# Recognition of RuvC by a minibinder

The target was the bacterial crossover junction endodeoxyribonuclease RuvC.

Target sequence: MGVDPGSQITGVGVVDVNEKRQLEVCYYGCIKTKRKEVLPKRLKQIYDGLIGIMQKFQPDYVALEDMFYSDNVKTAIVMGQARGVALLAPVMMGITPAEYSPREVKLSVVGNGNASKDQVQFMIKNILNLQKEDIPMDASDALAVAICHFHRLTDVTKIK

Starting binder sequence: QDPLFNEFFNYLKPVLQAIDAEAEAAGLGRRRSRPRRRYTEEQLQMFREYYDLAEARGDEGMQRFILYIINHL

Predicted structure:
């Protein structure tokens, strides 16, 4: 399971490996918090959403994208709180999450750490056979994290 | 900005789109199990040329990406 944490929108992607060692999408979506709610209740919505998805799909692995820092201190604190909740939820399910920087995710999926979001989404769709799907960007980013973790576990990008 | 990577990506995108369009037109749905894409000899030669350019500049990320396209995509 890959997670793209956000205080308003948290992306989630679940992938599995078939008998031919090919990735298949099981789930993609977003956990959207109620913008009118106070922060503690919004954090609970993220937590409950992640727990519900993990209970349904029973992932063996969880990976999160690392937060990049903002010049806005309040935004950085709130994003850190949302990320903390996203780290806690897998641990409550007995899973220690892996963490990847945005650069590491892009490097793993597209072979370039500075790839555009459009380039990343194009590759996600081609890897997962989702070329005809309209995928929210936060869900696409979460699928990229899941693929990145799979590549690190299996070394499918190894130079021979 | 990475001009070499963007050049390769701009080559790759229509290649993948054309292969997928031919498979769909032939009634070969991808909904069950995905066979690896079959690239033409010209396309493989282009992938090899970009691989060599990536190697010449020490770009292991781009090298691995090209190998992934050939072997797994």
């Amino acid at each position: 399971m890959g997670v793209d944490p956000g205080s308003q929108i948290t992306g989630v992607g679940v992938v599995d490996v078939n008998e031919k060692r090919q990735l298949e999408v099981c789930y993609y979506g977003c956990i959207k918090t109620k913008r009118k709610e106070v922060l503690p209740k919004r954090l609970k919505q993220i937590y409950d959403g992640l727990i519900g998805i993990m209970q349904k799909f029973q992932p063996d692995y969880v990976a999160l994208e690392d937060m990049f820092y903002s010049d806005n201190v309040k935004t950085a604190i709130v994003m850190g709180q949302a990320r903390g909740v996203a780290l806690l939820a897998p641990v409550m399910m007995g899973i220690t999450p892996a963490e990847y920087s945005p650069r590491e995710v892009k490097l793993s999926v597209v072979g370039n750490g500075n790839a555009s979001k459009d380039q990343v989404q194009f590759m996600i769709k081609n890897i997962l056979n989702l070329q005809k799907e309209d995928i929210p960007m936060d869900a696409s980013d979460a699928l990229a994290v899941a693929i990145c973790h799979f590549h690190r576990l299996t070394d499918v990008t190894k130079i021979k | 900005q990475d001009p070499l990577f963007n050049e390769f990506f701009n080559y790759l995108k229509p290649v993948l789109q054309a292969i997928d369009a031919e498979a769909e037109a032939a009634g070969l749905g991808r909904r069950r199990s995905r066979p690896r894409r079959r690239y033409t000899e010209e396309q493989l030669q282009m992938f090899r040329e970009y691989y060599d350019l990536a190697e010449a500049r020490g770009d292991e990320g781009m090298q691995r990406f090209i190998l992934y396209i050939i072997n797994h995509l």

All structures and effects on binding described here were predicted by computation, not measured in a laboratory.

## Helix 3 and its surroundings

In round 1, Lys13→Asn/Gln63→Asn/Phe65→Arg/Leu73→Lys was predicted to underperform the starting design by a wide margin. The variant could not be placed on the target with confidence. Phe65 had rested against target Val110, Gly111 and Met123, and Leu73 against target Ile127, so bringing charges to these nonpolar surfaces was a plausible cause. However, the residues touching target Phe122 and Ile159 had changed too. The starting design remained the parent sequence, the one on which further edits were made.

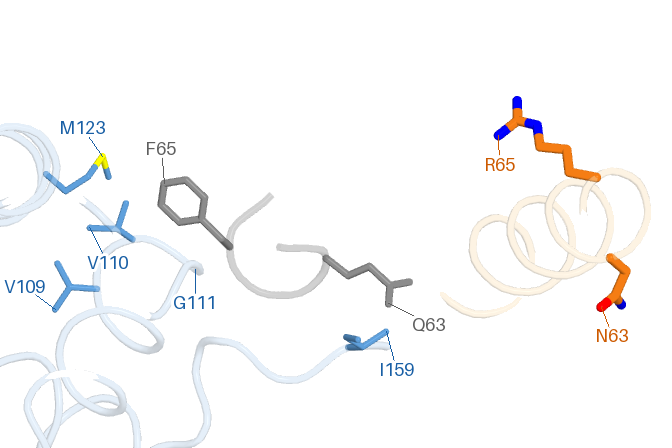
Phe65→Arg/Gln63→Asn laid onto the parent's pose, with old side chains gray, new ones orange, and target Val110, Gly111, Met123 and Ile159 blue. Dashes in these pictures mark polar contacts in a single prediction; a bond that most other predictions lack is treated as absent in the text.

For Gly61→Tyr, in round 2, predicted binding was steady, and the edit was not kept. The new ring lay against target Leu107, which glycine had only grazed, but the backbone hydrogen bond between binder Met62 and target Gly111 disappeared. The gain and loss may have cancelled.

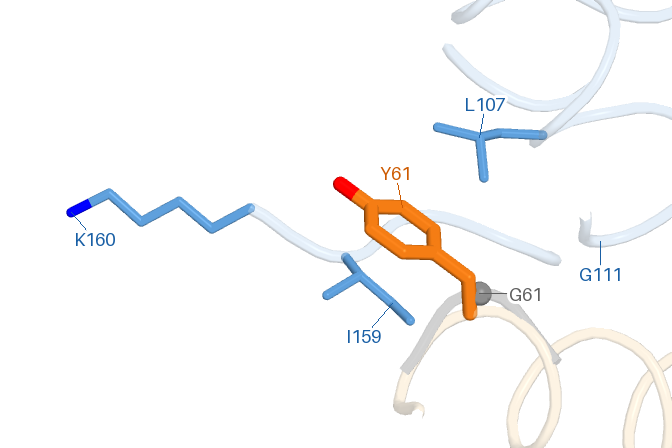
Gly61→Tyr beside target Leu107 and Gly111.

Carrying Phe65→Val, the round 3 design was expected to bind no differently from the parent sequence, which stayed in place. Valine still met target Val110 and Gly111 but no longer reached Met123, which binder Ile69 now covered. That compensation may explain why the smaller side chain sufficed.

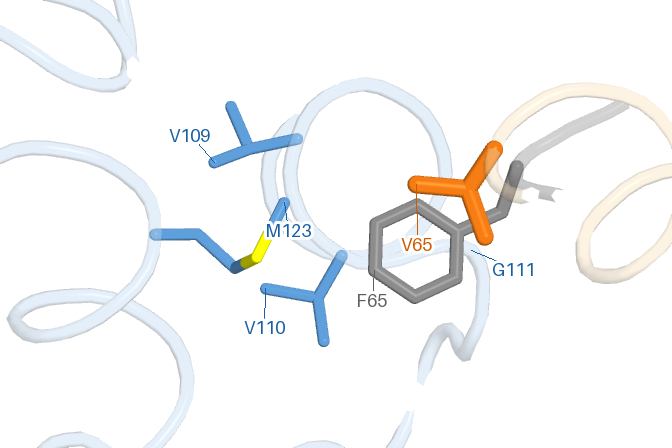
Phe65→Val beside target Val110, Gly111 and Met123.

The Arg64→Thr variant of round 4 showed modelled binding on par with the parent sequence and was set aside. Threonine gave up arginine's packing against target Thr157 and Ile159, while binder Tyr68 and His72 lost theirs against target Val156. Packing on this C-terminal stretch of RuvC apparently contributed little.

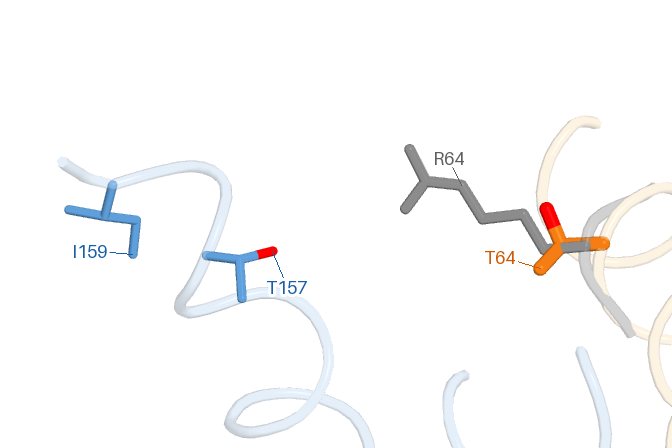
Arg64→Thr beside target Thr157 and Ile159.

Following Lys13→Tyr/Asp59→Glu/Arg64→Ile/Phe65→Leu in round 5, predicted affinity decreased sharply, and the set was discarded. No reliable binding geometry emerged to explain the fall. Lys13 had lain against target Phe122 and Phe65 against the patch around target Val110, so either site could have been disturbed. Since valine had been tolerated at position 65, loss of the ring alone was an insufficient explanation.

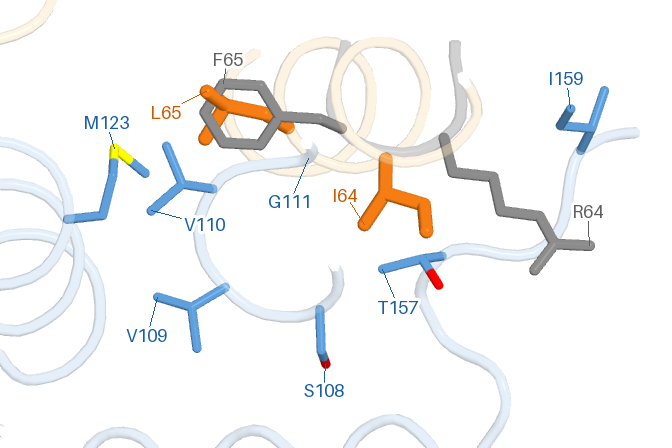
Phe65→Leu/Arg64→Ile laid onto the parent's pose, near target Val110, Met123, Thr157 and Ile159.

## The arginine-rich loop and other contacts

In round 6, Asn6→Tyr/Ser33→Asp/Arg37→Leu/Arg64→Tyr was predicted to match the parent sequence and was not adopted. Hydrogen bonds from Asn6 to target Gln119 and from Arg37 to target Asn126 were lost. In exchange, binder Asp33 and Arg36 formed hydrogen bonds with target Lys20, and Tyr64 settled against target Thr157 and Lys158. The lost bonds seemed either dispensable or replaceable.

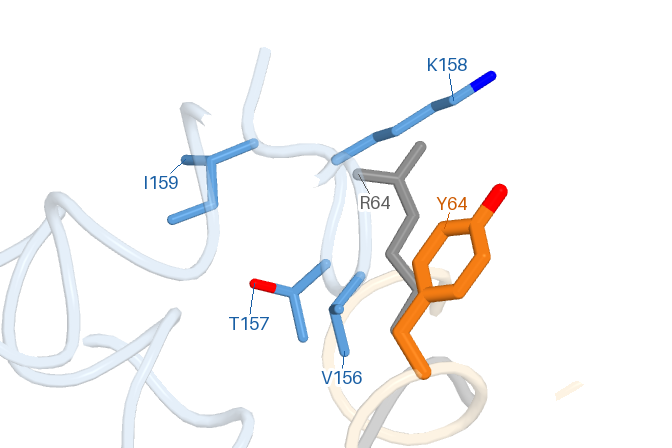
Arg64→Tyr beside target Thr157, Lys158 and Ile159.

For Asn6→Thr/Arg34→Tyr/Met62→Leu/Leu73→Glu, in round 7, computed binding was much lower, and the parent sequence stood. Tyr34 retained a backbone hydrogen bond to target Gln22 but lacked arginine's bonds to target Asn126 and Asn129. Thr6 lost hold of target Gln119, Leu62 only brushed target Gly111, and the charged Glu73 came away from nonpolar target Ile127. These scattered losses may have added up, but no edit could be singled out.

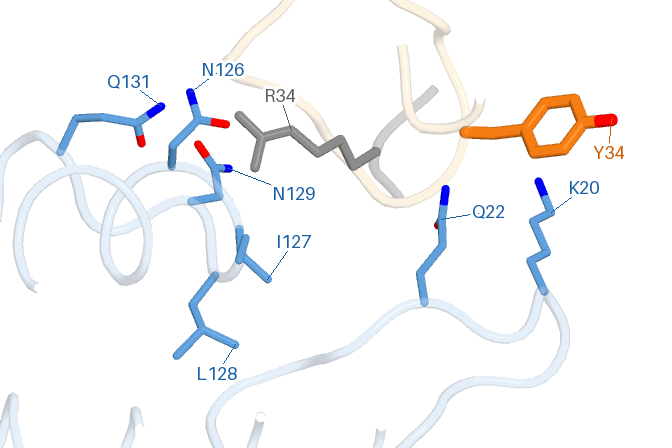
Arg34→Tyr beside target Gln22, Asn126 and Asn129.

Carrying Arg34→Trp, the round 8 design was predicted to bind about as well as the parent sequence and did not replace it. Tryptophan lost the bond to the backbone of target Asn126 but offered both packing and hydrogen bonding to target Asn129 and Gln131. Like arginine, it has a flat surface bearing a hydrogen-bond donor, which may suit these amides without any need for charge.

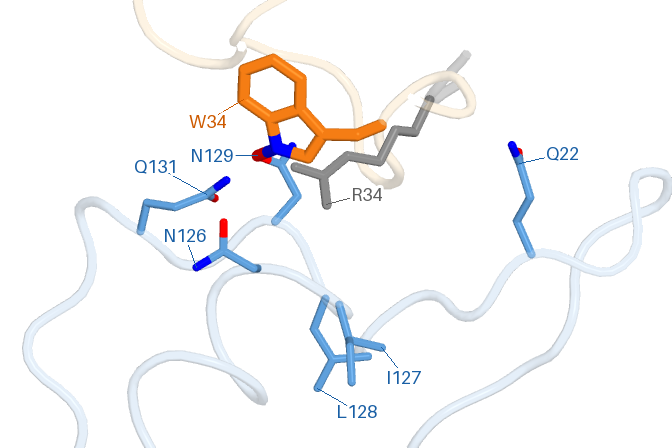
Arg34→Trp beside target Gln22, Asn126, Asn129 and Gln131.

## The N-terminal end of helix 1

The Phe5→Tyr variant of round 9 showed stronger predicted binding than the parent sequence and took its place. The ring still lay against target Val110 and Asn112, and its new hydroxyl formed a hydrogen bond to the Val110 backbone. Adding a polar bond while preserving the ring's fit probably accounted for the gain, even though binder Phe9 lost its contact with target Val110.

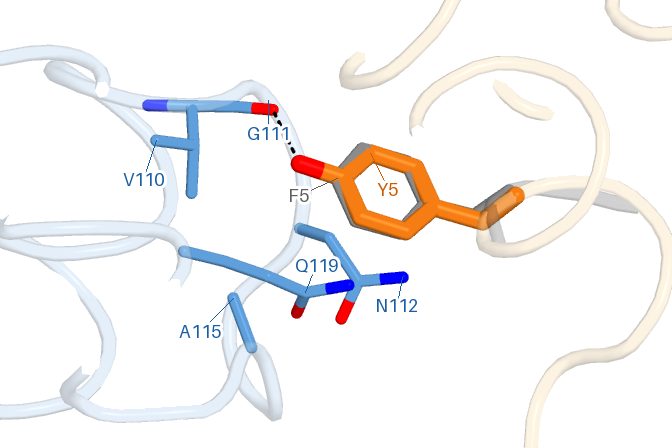
Phe5→Tyr beside target Val110 and Asn112.

Following Phe9→Ser in round 10, computed affinity decreased steeply relative to the new parent sequence, and the edit was dropped. Phe9 had spanned Gln119, Phe122 and Met123 on a target helix, whereas the variant had no dependable placement. A small polar side chain presumably could not cover this largely hydrophobic surface.

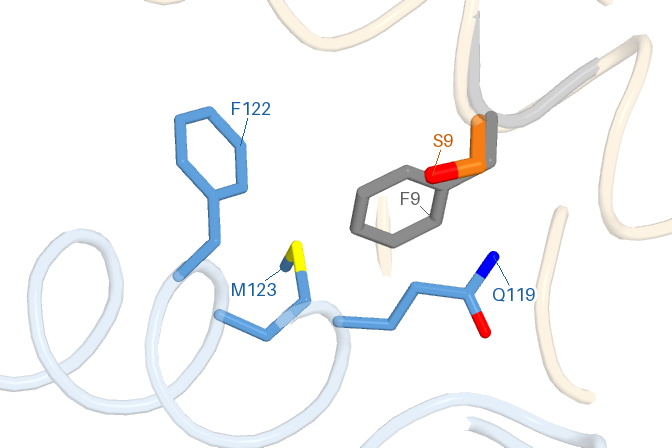
Phe9→Ser laid onto the parent's pose, near target Gln119, Phe122 and Met123.

In round 11, Asp2→Glu/Phe9→Leu/Arg32→Met/Asp59→Glu was predicted to fall far short of the parent sequence and was rejected. Leu9 reached target Gln119 but neither Phe122 nor Met123, and binder Gln17 also parted from target Phe122. Together with the serine result, this suggested that position 9 needed reach as well as hydrophobicity. Leucine was not tested alone, however, and Glu2 also lost a hydrogen bond to target Asn112.

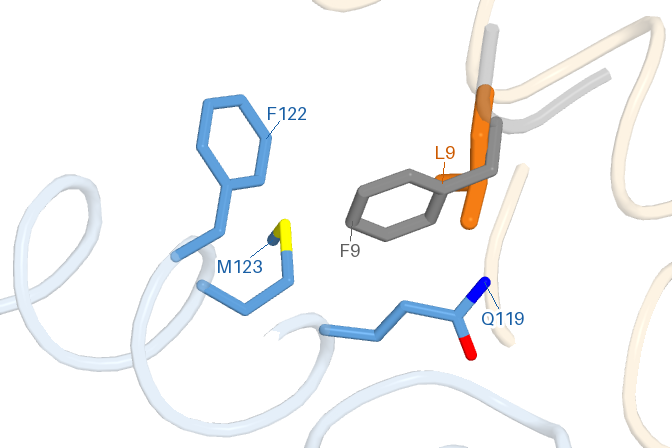
Phe9→Leu beside target Gln119, Phe122 and Met123.

## The loop and the face of helix 3

For Ser33→Pro, in round 12, predicted binding held steady, and serine was retained. Proline kept the contact with target Glu24 and added packing against target Gln22. The loop evidently accepted a more constrained backbone without profiting from it.

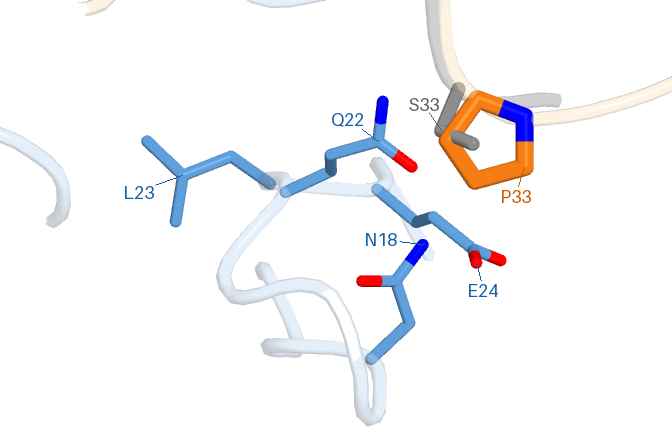
Ser33→Pro beside target Gln22 and Glu24.

Carrying His72→Asn, the round 13 design was expected to bind much like the parent sequence and went no further. Histidine had leaned on target Val156 and hydrogen-bonded to its backbone, while asparagine made no lasting contact. As in round 4, the target's C-terminal stretch appeared to matter little.

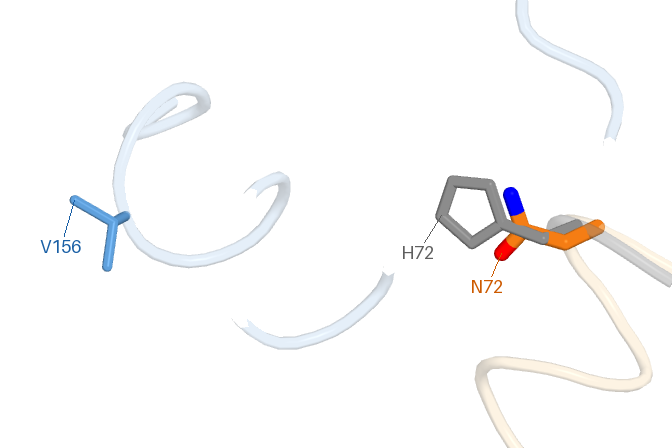
His72→Asn beside target Val156.

The Phe65→Tyr variant of round 14 showed far weaker modelled binding than the parent sequence and was discarded. Tyrosine preserved the ring's contacts and even formed a hydrogen bond to the backbone of target Val109. Yet binder Met62 lost its backbone bond to target Gly111, and binder Tyr68 left target Ile127. The Met62 bond had vanished without net cost in round 2, so its loss was unlikely to be the whole cause. Accommodating the hydroxyl may have shifted helix 3, whereas the same addition at position 5 had left that ring's surroundings largely intact.

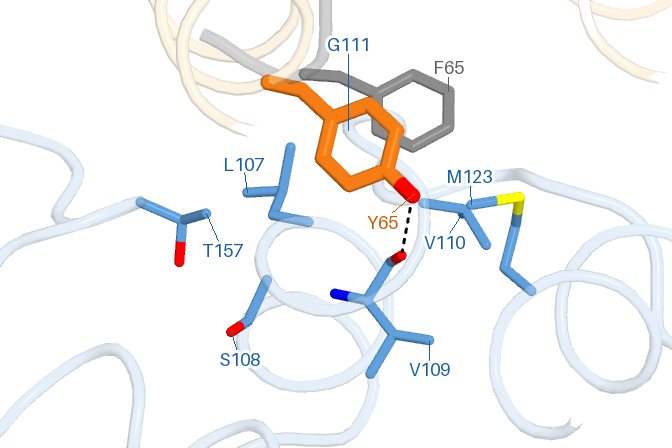
Phe65→Tyr beside target Val109, Val110, Gly111 and Met123.

Following Arg37→Asn in round 15, predicted affinity was maintained, and the parent sequence stayed unchanged. The shorter side chain lost arginine's hydrogen bonding to target Asn126, and binder Arg34 loosened its hold on target Gln22 and Asn129. New packing of binder Leu16 against target Met123, and of binder Asp20 against target Gln131, may have compensated.

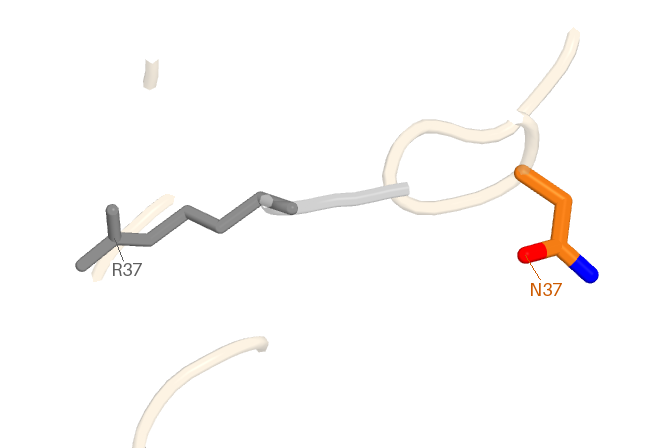
Arg37→Asn, with the parent laid onto the variant's pose and no target residue near enough to draw.

## Helices 1 and 3 and the chain ends

In round 16, Pro14→Ala/Gln17→Met/Arg64→His/Leu73→Val was predicted to outperform the parent sequence, and all four edits were carried forward. Met17 lay against target Phe122 as glutamine had, but offered the aromatic ring a more hydrophobic partner. Position 14 had no stable target contact before or after, although replacing proline with alanine could have steadied helix 1 by restoring a backbone hydrogen-bond donor.

His64 gave up target Thr157 and Ile159, and Val73 only skimmed target Met123 and Ile127. Meanwhile, binder Phe65 gained contact with target Val109, and binder Tyr68 formed a hydrogen bond to target His151. The benefit could have arisen in either helix and could not be assigned to one edit.

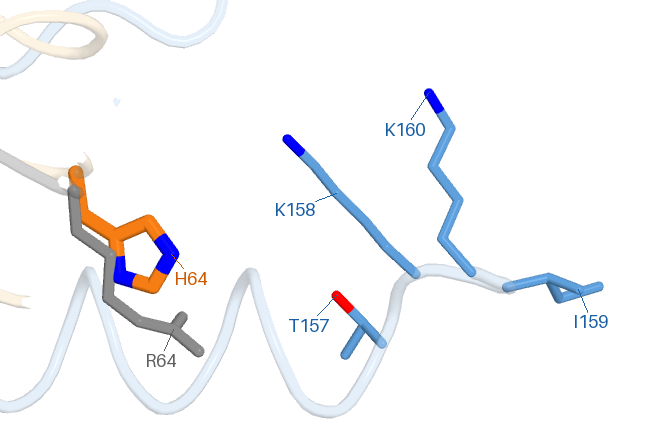
Arg64→His beside target Thr157, Lys158 and Ile159.

For Asp2→Lys/Tyr5→Phe/Tyr68→Leu/Val73→Leu, in round 17, computed binding was far lower, and the set was rejected. Phe5 lacked the hydroxyl that had bonded to the backbone of target Val110, and Leu68 exchanged target Ile127 and His151 for Val156. Position 2 still only grazed target Asn112, while Leu73 regained packing against target Ile127. Reversing the round 9 edit probably contributed, and the loss of Tyr68 may have deepened the fall.

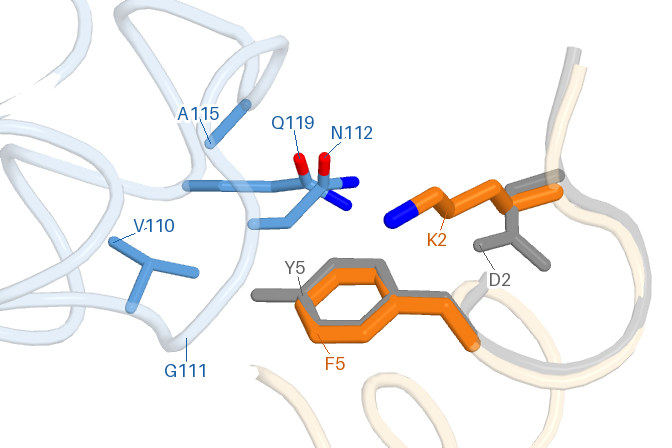
Tyr5→Phe/Asp2→Lys beside target Val110, Gly111 and Asn112.

## The interface as a whole

The best design came from round 16 and was predicted to bind far better than the start. It carried Phe5→Tyr/Pro14→Ala/Gln17→Met/Arg64→His/Leu73→Val.

Final binder sequence: QDPLYNEFFNYLKAVLMAIDAEAEAAGLGRRRSRPRRRYTEEQLQMFREYYDLAEARGDEGMQHFILYIINHV

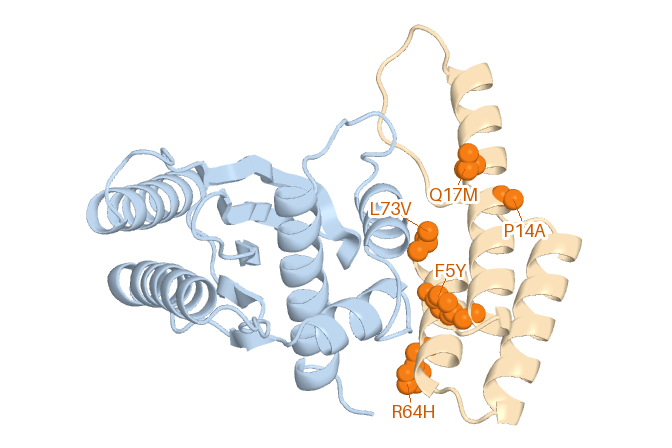
The final complex, with the target pale blue, the binder pale orange, and side chains that differ from the start as orange spheres.

On binder helix 1, the predictions favored tyrosine at position 5, bonded to the backbone of target Val110, and a large hydrophobic ring at position 9, covering target Gln119, Phe122 and Met123. Binder Lys13, Leu16 and Met17 completed the packing around target Phe122. Met17 and the helix-forming Ala14 were favored only as part of a set.

On helix 3, they favored a nonpolar side chain at position 65, either phenylalanine or valine, against target Val110 and Gly111. Less certainly, they favored tyrosine at position 68, reaching target Ile127 and His151. Binder Asp20 and Glu24 paired with target Gln131 and Lys132, but were never varied. Positions 33, 34, 37, 61, 64 and 72 each tolerated an edit made alone.

The predictions argued against shrinking Phe9, removing the Tyr5 hydroxyl, and placing a hydroxyl or, probably, a charge at position 65. An added hydrogen bond appeared to help only where the surrounding fit largely survived it.